A binder for this site on a Rieske domain-containing protein from Pseudomonadota had to satisfy a surface made mostly of loops, with little hydrophobic area to bury. Aspartates, lysines, a glutamine and exposed backbone groups all needed partners to replace the water that binding would displace.

Target sequence: MAEKIALCEAGAVAPGQMVRFEPAGADPVLLINDAGSFRLIDDDCTHAIASLAEGRLEGHIIFCPLHGGSFDIRTGKAKSLPCKQALGTYPVSVENGIVYLG

Starting sequence of the 94-residue minibinder: GPDDDMTDAEIIEDLRAFFVSLQEHYEDIASLKAGGAPAAELQELIDASGRKVRMNHRLVDNMARSMSPEALAEARAILARMDALNARIEALGQ

Predicted complex (target, then binder):
């Protein structure tokens, strides 16, 4: 994708919050405000048919709402069974107070 | 990449486990349809299964160069079975 996709205003996602987006032409992504640093990962859990937006975030680790699997939000790497496959991670930028995919 | 730790055996195990869960997903959607669930609700579930199948294709594509020929062939055979099952899932939305 050569062109950036606007997601939301930076102030709309407070530190520790996460928001699911369905950008046009892309699979659902999860935007996380990681203590002032925005991160963008797949919203779909790699183990179960489940949305990570429904899960729990503890520090840099997001837990799938099903089966107890988890991932590091910085790298997408699976951190606990049953999850083994990593999440996709995506570039995120902030320009003029707007958060972009890309 | 972030999947670099996965061995051939772990990749195959993960694909097989997901195939079983996809069979369960088919039965769940079929049951909801029989029970009169709204078409939009069924379609959300159908779309989610399609995304997961694509995610597994991405895993195998990413790992293909490092997998043995035998493991890669097995992985692609499982993916083909996933694709066939996902076509049956998609048909539940028609």
């Amino acid at each position: 994708m050569a062109e950036k996709i606007a997601l939301c205003e930076a102030g709309a996602v407070a530190p520790g919050q996460m928001v699911r987006f369905e950008p046009a032409g892309a699979d659902p992504v999860l935007l996380i405000n990681d203590a002032g640093s925005f991160r963008l990962i797949d919203d779909d859990c790699t183990h179960a048919i489940a949305s990570l937006a429904e899960g729990r975030l503890e520090g840099h680790i997001i837990f799938c709402p099903l089966h107890g699997g988890s991932f590091d939000i910085r790298t997408g790497k699976a951190k606990s069974l049953p999850c083994k496959q990593a999440l996709g991670t995506y570039p995120v930028s902030v320009e003029n107070g707007i958060v972009y995919l890309g | 990449g972030p999947d670099d730790d996965m061995t051939d055996a772990e990749i195959i195990e993960d694909l097989r486990a997901f195939f079983v869960s996809l069979q369960e997903h088919y039965e769940d959607i079929a049951s909801l349809k029989a029970g009169g669930a709204p078409a939009a609700e069924l379609q959300e579930l159908i779309d989610a299964s399609g995304r997961k199948v694509r995610m597994n294709h991405r895993l195998v594509d990413n790992m293909a160069r490092s997998m043995s020929p035998e493991a890669l062939a097995e992985a692609r055979a499982i993916l083909a079975r996933m694709d066939a099952l996902n076509a049956r899932i998609e048909a539940l939305g028609q």

At the start, the binder's N-terminal loop lay against target Lys77, Lys84 and Ala86, helix 1 reached Lys84 and Ile49, and helix 2 faced Asp27, Asp42, Asp44, Thr46 and Gln85. Each mutant was made from, and compared with, the best design so far, called the baseline. All structures and binding outcomes were computed rather than measured.

## Mutant 1: Arg58→Tyr

Arg58→Tyr, in helix 2, made the design less likely to bind, by the model. The arginine had formed a salt bridge with target Asp42, which a neutral phenol could not reproduce. The mutant could not be placed reliably on the target, so lost charge was only a possible cause.

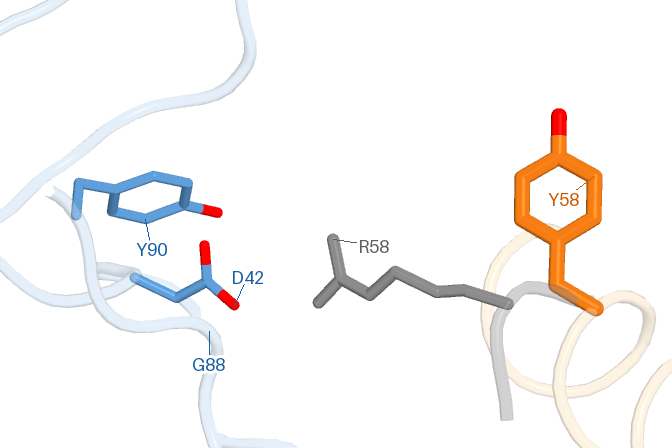
Arg58→Tyr, with the old side chain in gray, the new one in orange, and target Asp42, Gly88 and Tyr90 in blue. Dashes in these pictures mark polar contacts in a single prediction; the discussion ignores those that don't recur across predictions.

## Mutant 2: Lys52→Tyr

With Lys52→Tyr in helix 2, predicted binding was about as likely as before. The lysine's hydrogen bonds to the backbone of target Cys45 and Thr46 gave way to tyrosine packing against target Ala48 and Ile49. Binder Phe18 gained contacts while binder Arg58 lost its salt bridge, suggesting an even trade.

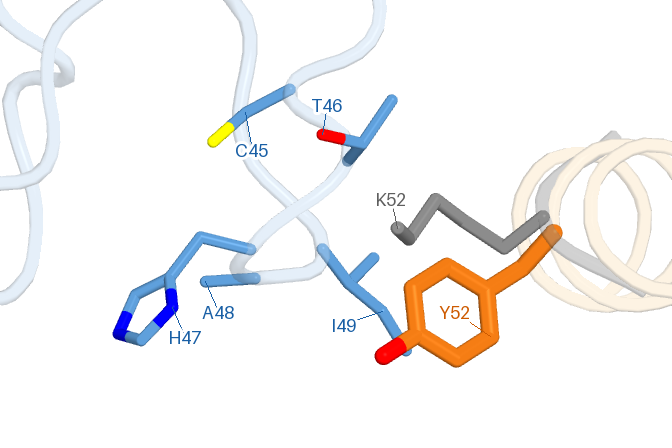
Lys52→Tyr beside the target loop from Cys45 to Ile49.

## Mutant 3: Asp3→Phe

The model judged Asp3→Phe, in the N-terminal loop, less likely to bind. The aspartate had rested against target Ala86 and hydrogen-bonded to its backbone. A bulky ring may have fitted poorly there, although no dependable arrangement of the complex emerged to show it.

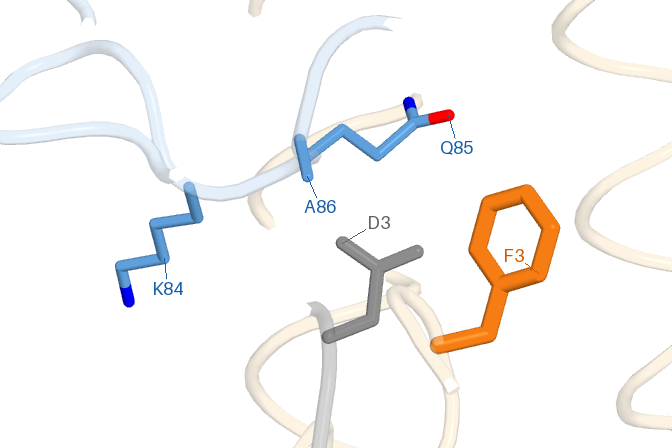
Asp3→Phe with target Lys84, Gln85 and Ala86.

## Mutant 4: Arg51→Leu

Arg51→Leu, in helix 2, lowered the modelled likelihood of binding. Despite the nearby positive charge of target Arg20, the arginine had lain against target Asp27 and Pro28 and formed a salt bridge with Asp44. Leucine probably lacked the necessary reach and charge, and the binder's placement became uncertain.

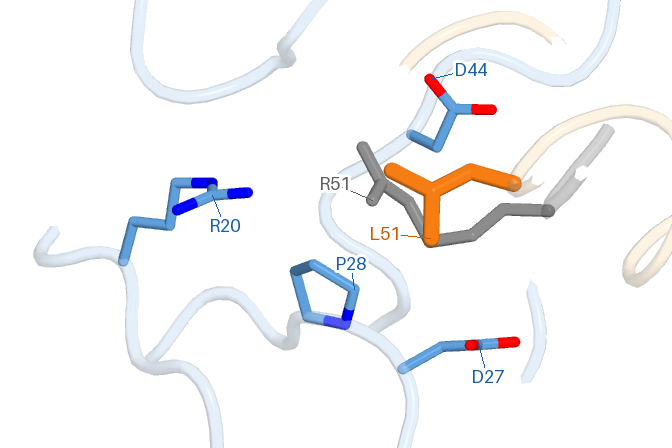
Arg51→Leu among target Arg20, Asp27, Pro28 and Asp44.

## Mutant 5: Asp3→Glu

Asp3→Glu left the predicted chance of binding essentially unchanged. Longer by one methylene, the glutamate gave up the hydrogen bond to target Ala86 and found no lasting partner. Binder Phe18 gained a contact with target Ile49, while binder Met6, Met55 and Arg58 lost interactions. The Ala86 bond therefore appeared dispensable.

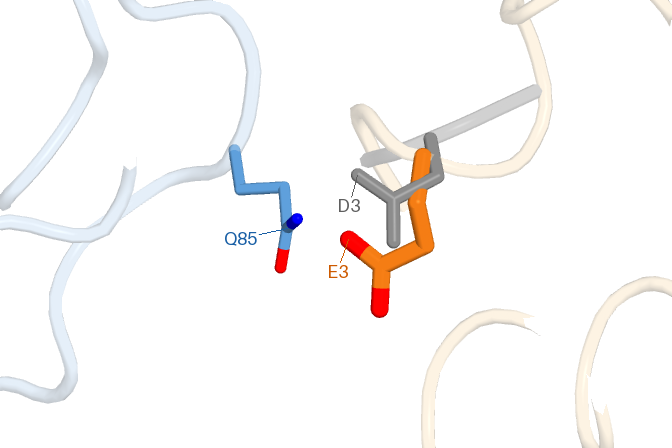
Asp3→Glu near target Gln85, with the old binder laid onto the new pose.

## Mutant 6: Arg54→Ala

After Arg54→Ala in helix 2, the design was less likely to bind, by the model. Trimming the side chain to a methyl removed its salt bridge with target Asp27, and no trustworthy complex was predicted. That charge pair may have helped to orient the helix. The starting design remained the baseline.

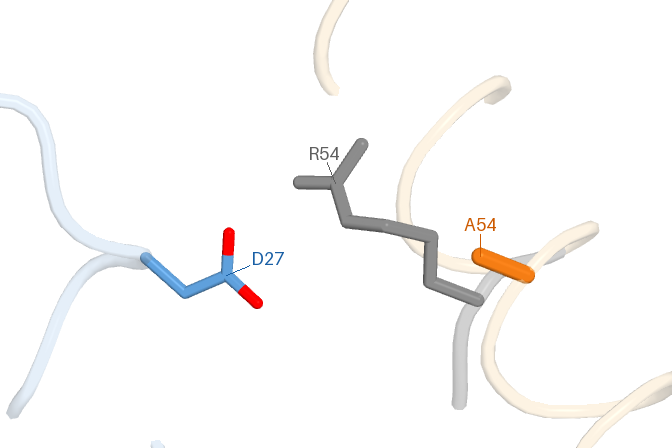
Arg54→Ala with target Asp27.

## Mutant 7: Leu59→Phe

Leu59→Phe, in helix 2, made the design more likely to bind, by the model, and was carried forward. Both residues lay against target Gln85, but the ring plausibly offered its amide a broader face. Binder Asp14 and Asn56 gained hydrogen bonds to Gln85 as the Met55 backbone lost one, and the backbone of binder Pro2 bonded to target Lys77.

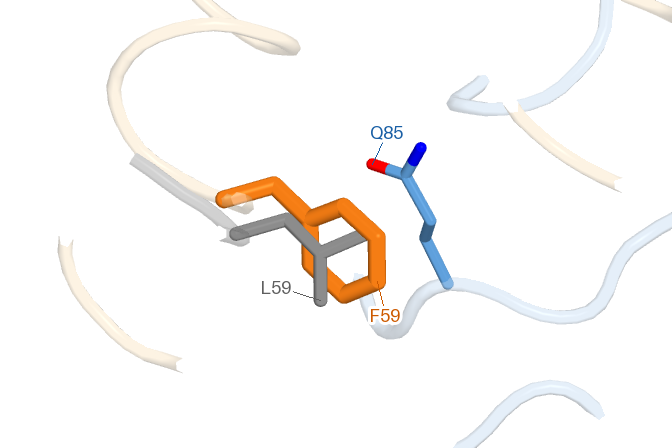
Leu59→Phe with target Gln85.

## Mutant 8: Met6→Lys

The loop replacement Met6→Lys was about as likely to bind as the new baseline, by the model. Packing against target Lys84 became a hydrogen bond to that residue's backbone. Binder Ala48 also met target Ile49, but binder Asp14 lost its bond to target Gln85, perhaps cancelling any gain.

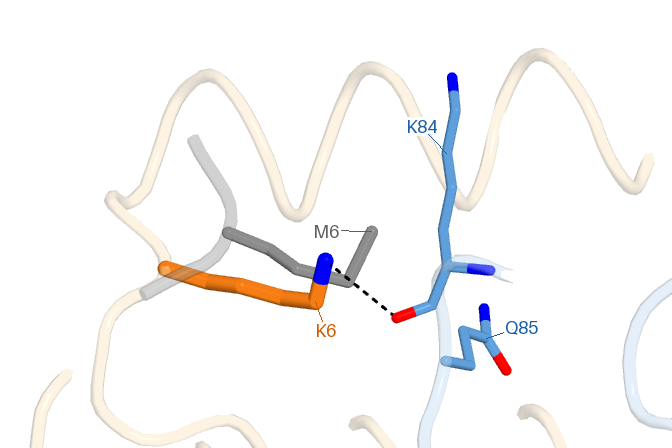
Met6→Lys beside target Lys84 and Gln85.

## Mutant 9: Lys52→Val

Lys52→Val made no real difference to the computed likelihood of binding. Valine could not keep the hydrogen bonds to the backbone of target Cys45 and Thr46, and sat against Asp44 and Ile49. Binder Glu10 gained a salt bridge with target Lys84, while binder Pro2 released target Lys77. As with tyrosine, the lysine's bonds seemed replaceable.

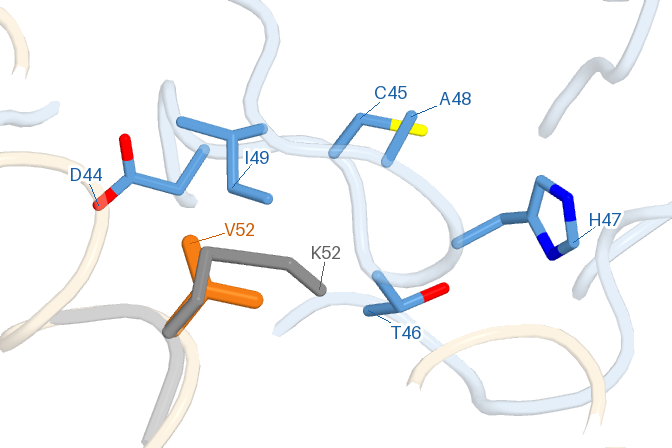
Lys52→Val along the target loop from Asp44 to Ile49.

## Mutant 10: Asp3→Asn

By the model, Asp3→Asn was neither more nor less likely to bind. The similarly sized amide kept the hydrogen bond to the backbone of target Ala86, though not the packing against Gln85 and Ala86. A negative charge was apparently unnecessary here.

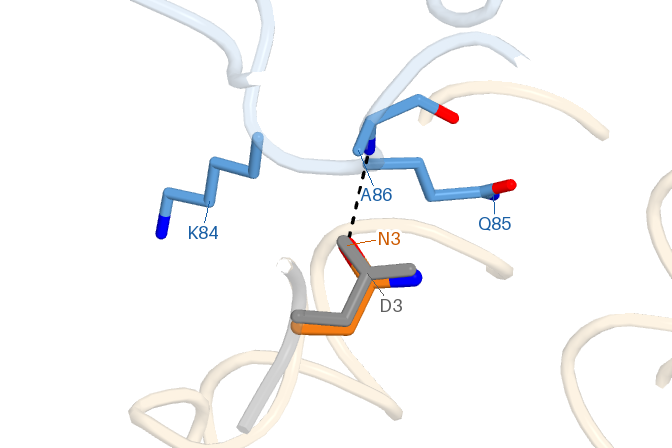
Asp3→Asn with target Lys84, Gln85 and Ala86.

## Mutant 11: Ser21→Ile

Ser21→Ile, in helix 1, raised the predicted likelihood of binding and joined Phe59 in the baseline. Serine had made no consistent contact, whereas isoleucine reached target His47 and Ile49. With no other contacts changing, the gain probably came from covering one of the site's few nonpolar patches.

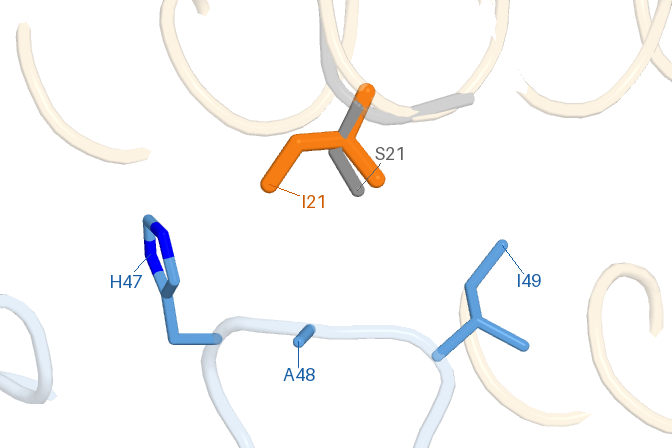
Ser21→Ile beside target His47, Ala48 and Ile49.

## Mutant 12: Gly35→Ala

Binding was about equally likely in the model after Gly35→Ala, at the end of helix 1. Neither residue engaged the target. Alanine generally favors a helix more than glycine does, but no benefit appeared, and glycine was retained.

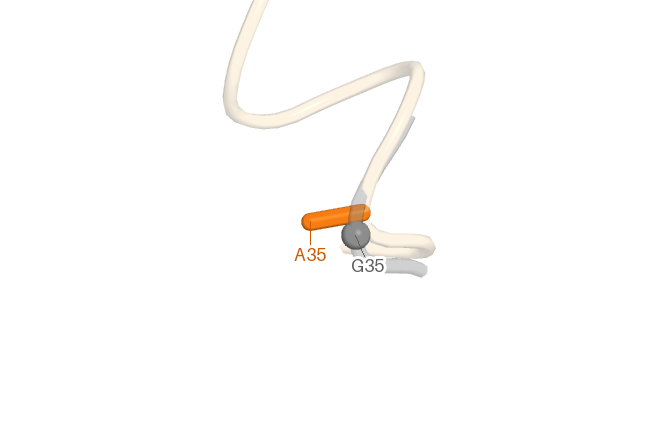
Gly35→Ala, with no target residue close enough to be drawn.

## Mutant 13: Phe18→Leu

The model rated Phe18→Leu, in helix 1, more likely to bind, and this mutant became the baseline. Phenylalanine had leaned on target Ile49, whereas leucine met His47. Binder Lys52 gained hydrogen bonds to the backbone of target His47 and Ala48, and binder Met55 reached target Asp42. The smaller side chain may have let the target loop settle more comfortably against the helices.

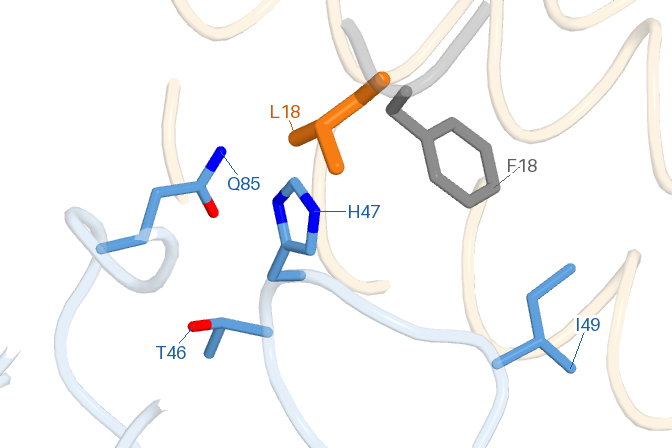
Phe18→Leu among target Thr46, His47, Ile49 and Gln85.

## Mutant 14: Asp3→Pro

Asp3→Pro made the design far less likely to bind, by the model. Proline lost the hold on target Gln85 and Ala86 and only grazed Ala78 and Lys84. Its binder neighbors Pro2 and Asp5 also lost their hydrogen bond and salt bridge, respectively, to target Lys77. The rigid ring probably redirected the N-terminal loop.

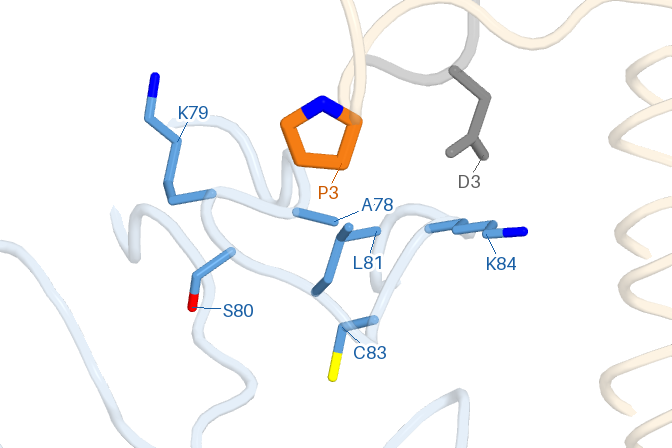
Asp3→Pro near target Ala78, Lys79, Ser80, Leu81, Cys83 and Lys84, with the old binder laid onto the new pose.

## Mutant 15: Asn56→Gln

The modelled chance of binding held steady with Asn56→Gln in helix 2. Either amide hydrogen-bonded to target Gln85, so the extra length seemed tolerable, although binder Met55 lost contact with target Asp42. Asparagine stayed in the baseline.

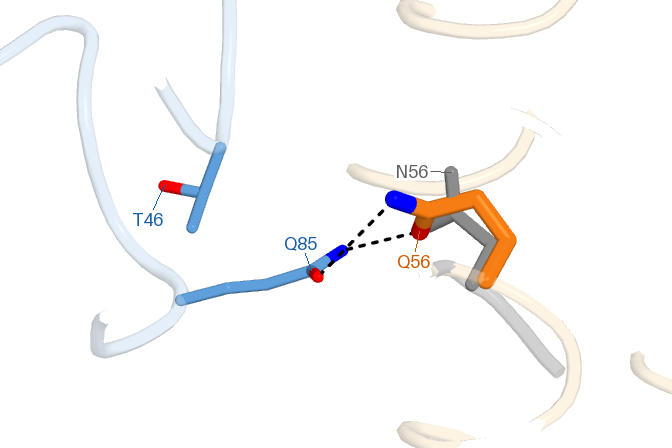
Asn56→Gln with target Thr46 and Gln85.

## Mutant 16: Asp3→His

With Asp3→His, binding was predicted to be far less likely. Histidine preserved the contacts with target Gln85 and Ala86, including the hydrogen bond, but binder Pro2 parted from target Lys77 and binder Lys52 lost its bond to target His47. Because Lys52→Val had tolerated similar losses, the contacts did not explain so large a drop.

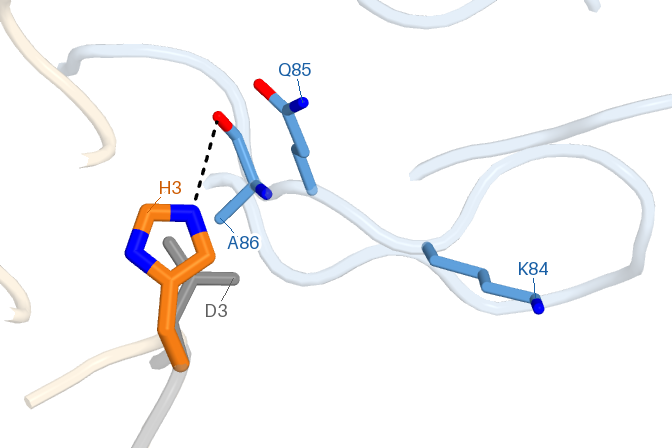
Asp3→His with target Lys84, Gln85 and Ala86.

## Mutant 17: Arg51→Tyr

The Arg51→Tyr mutant was far less likely to bind, by the model. Tyrosine could not replace the salt bridge with target Asp44, and the complex had no reliable geometry. Together with the leucine result, this suggested that the position needed a long, positively charged side chain rather than bulk alone.

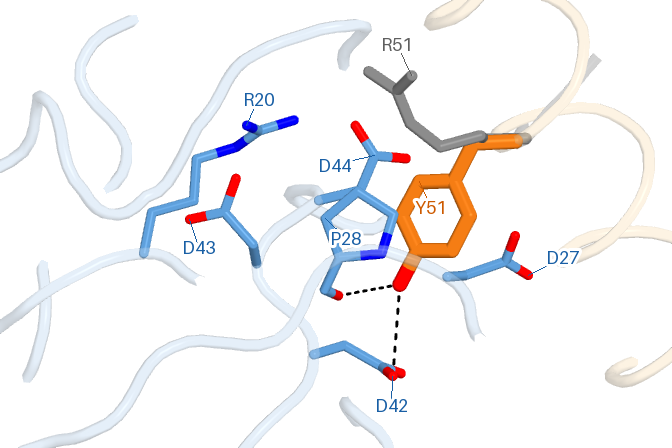
Arg51→Tyr among target Arg20, Asp27, Pro28, Asp42, Asp43 and Asp44.

## Mutant 18: Leu18→Asn

Leu18→Asn made binding more likely in the model and was kept. Leucine had rested on target His47, while asparagine only brushed Thr46, His47 and Gln85. Binder Lys52 also lost hydrogen bonds to the backbone of target Cys45, Thr46 and Ala48, so the contacts did not account for the gain. The progression from phenylalanine through leucine to asparagine hinted that these polar surroundings favored less hydrophobic bulk.

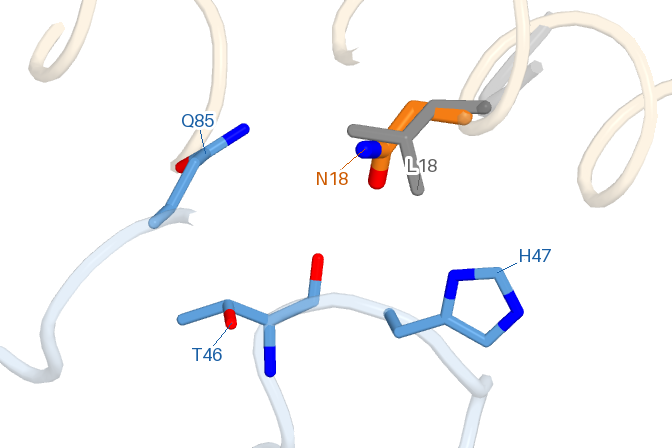
Leu18→Asn with target Thr46, His47 and Gln85.

## What the target favored

The best design overall carried Phe18→Asn/Ser21→Ile/Leu59→Phe. It was far more likely to bind than the start, by the model, and its interface was predicted with confidence.

Final sequence: GPDDDMTDAEIIEDLRANFVILQEHYEDIASLKAGGAPAAELQELIDASGRKVRMNHRFVDNMARSMSPEALAEARAILARMDALNARIEALGQ

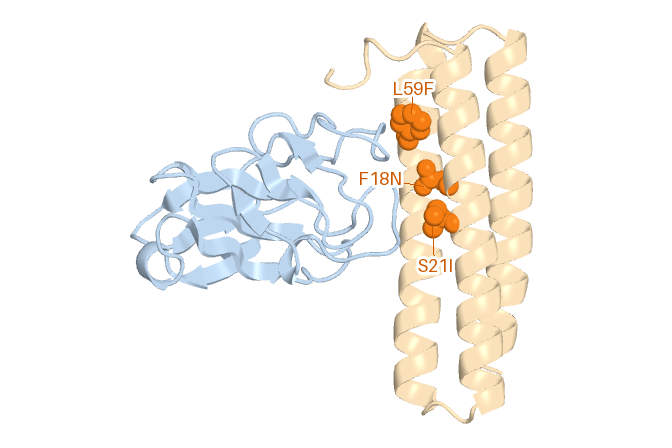
The whole final complex, with the target in pale blue, the binder in pale orange and the side chains that differ from the start as orange spheres.

The predictions favored arginines at binder positions 51, 54 and 58, facing the target's acidic patch. In the final complex, Arg51 paired with target Asp44, and both Arg54 and Arg58 with target Asp27. They also favored an aromatic ring at binder position 59 against target Gln85, accompanied by hydrogen bonds from binder Asp14 and an amide at position 56. On helix 1, the preferred combination was a branched hydrophobic residue at position 21, covering target His47 and Ile49, and a small polar one at position 18.

In the binder's N-terminal loop, which held target Lys77, Lys84 and Ala86, position 3 accepted aspartate, asparagine or glutamate. Binder positions 6, 35 and 52 were indifferent to the replacements tried. The changes to avoid, by the model, were a ring at position 3, whether phenylalanine, histidine or proline, and an uncharged residue in place of any of the three interface arginines.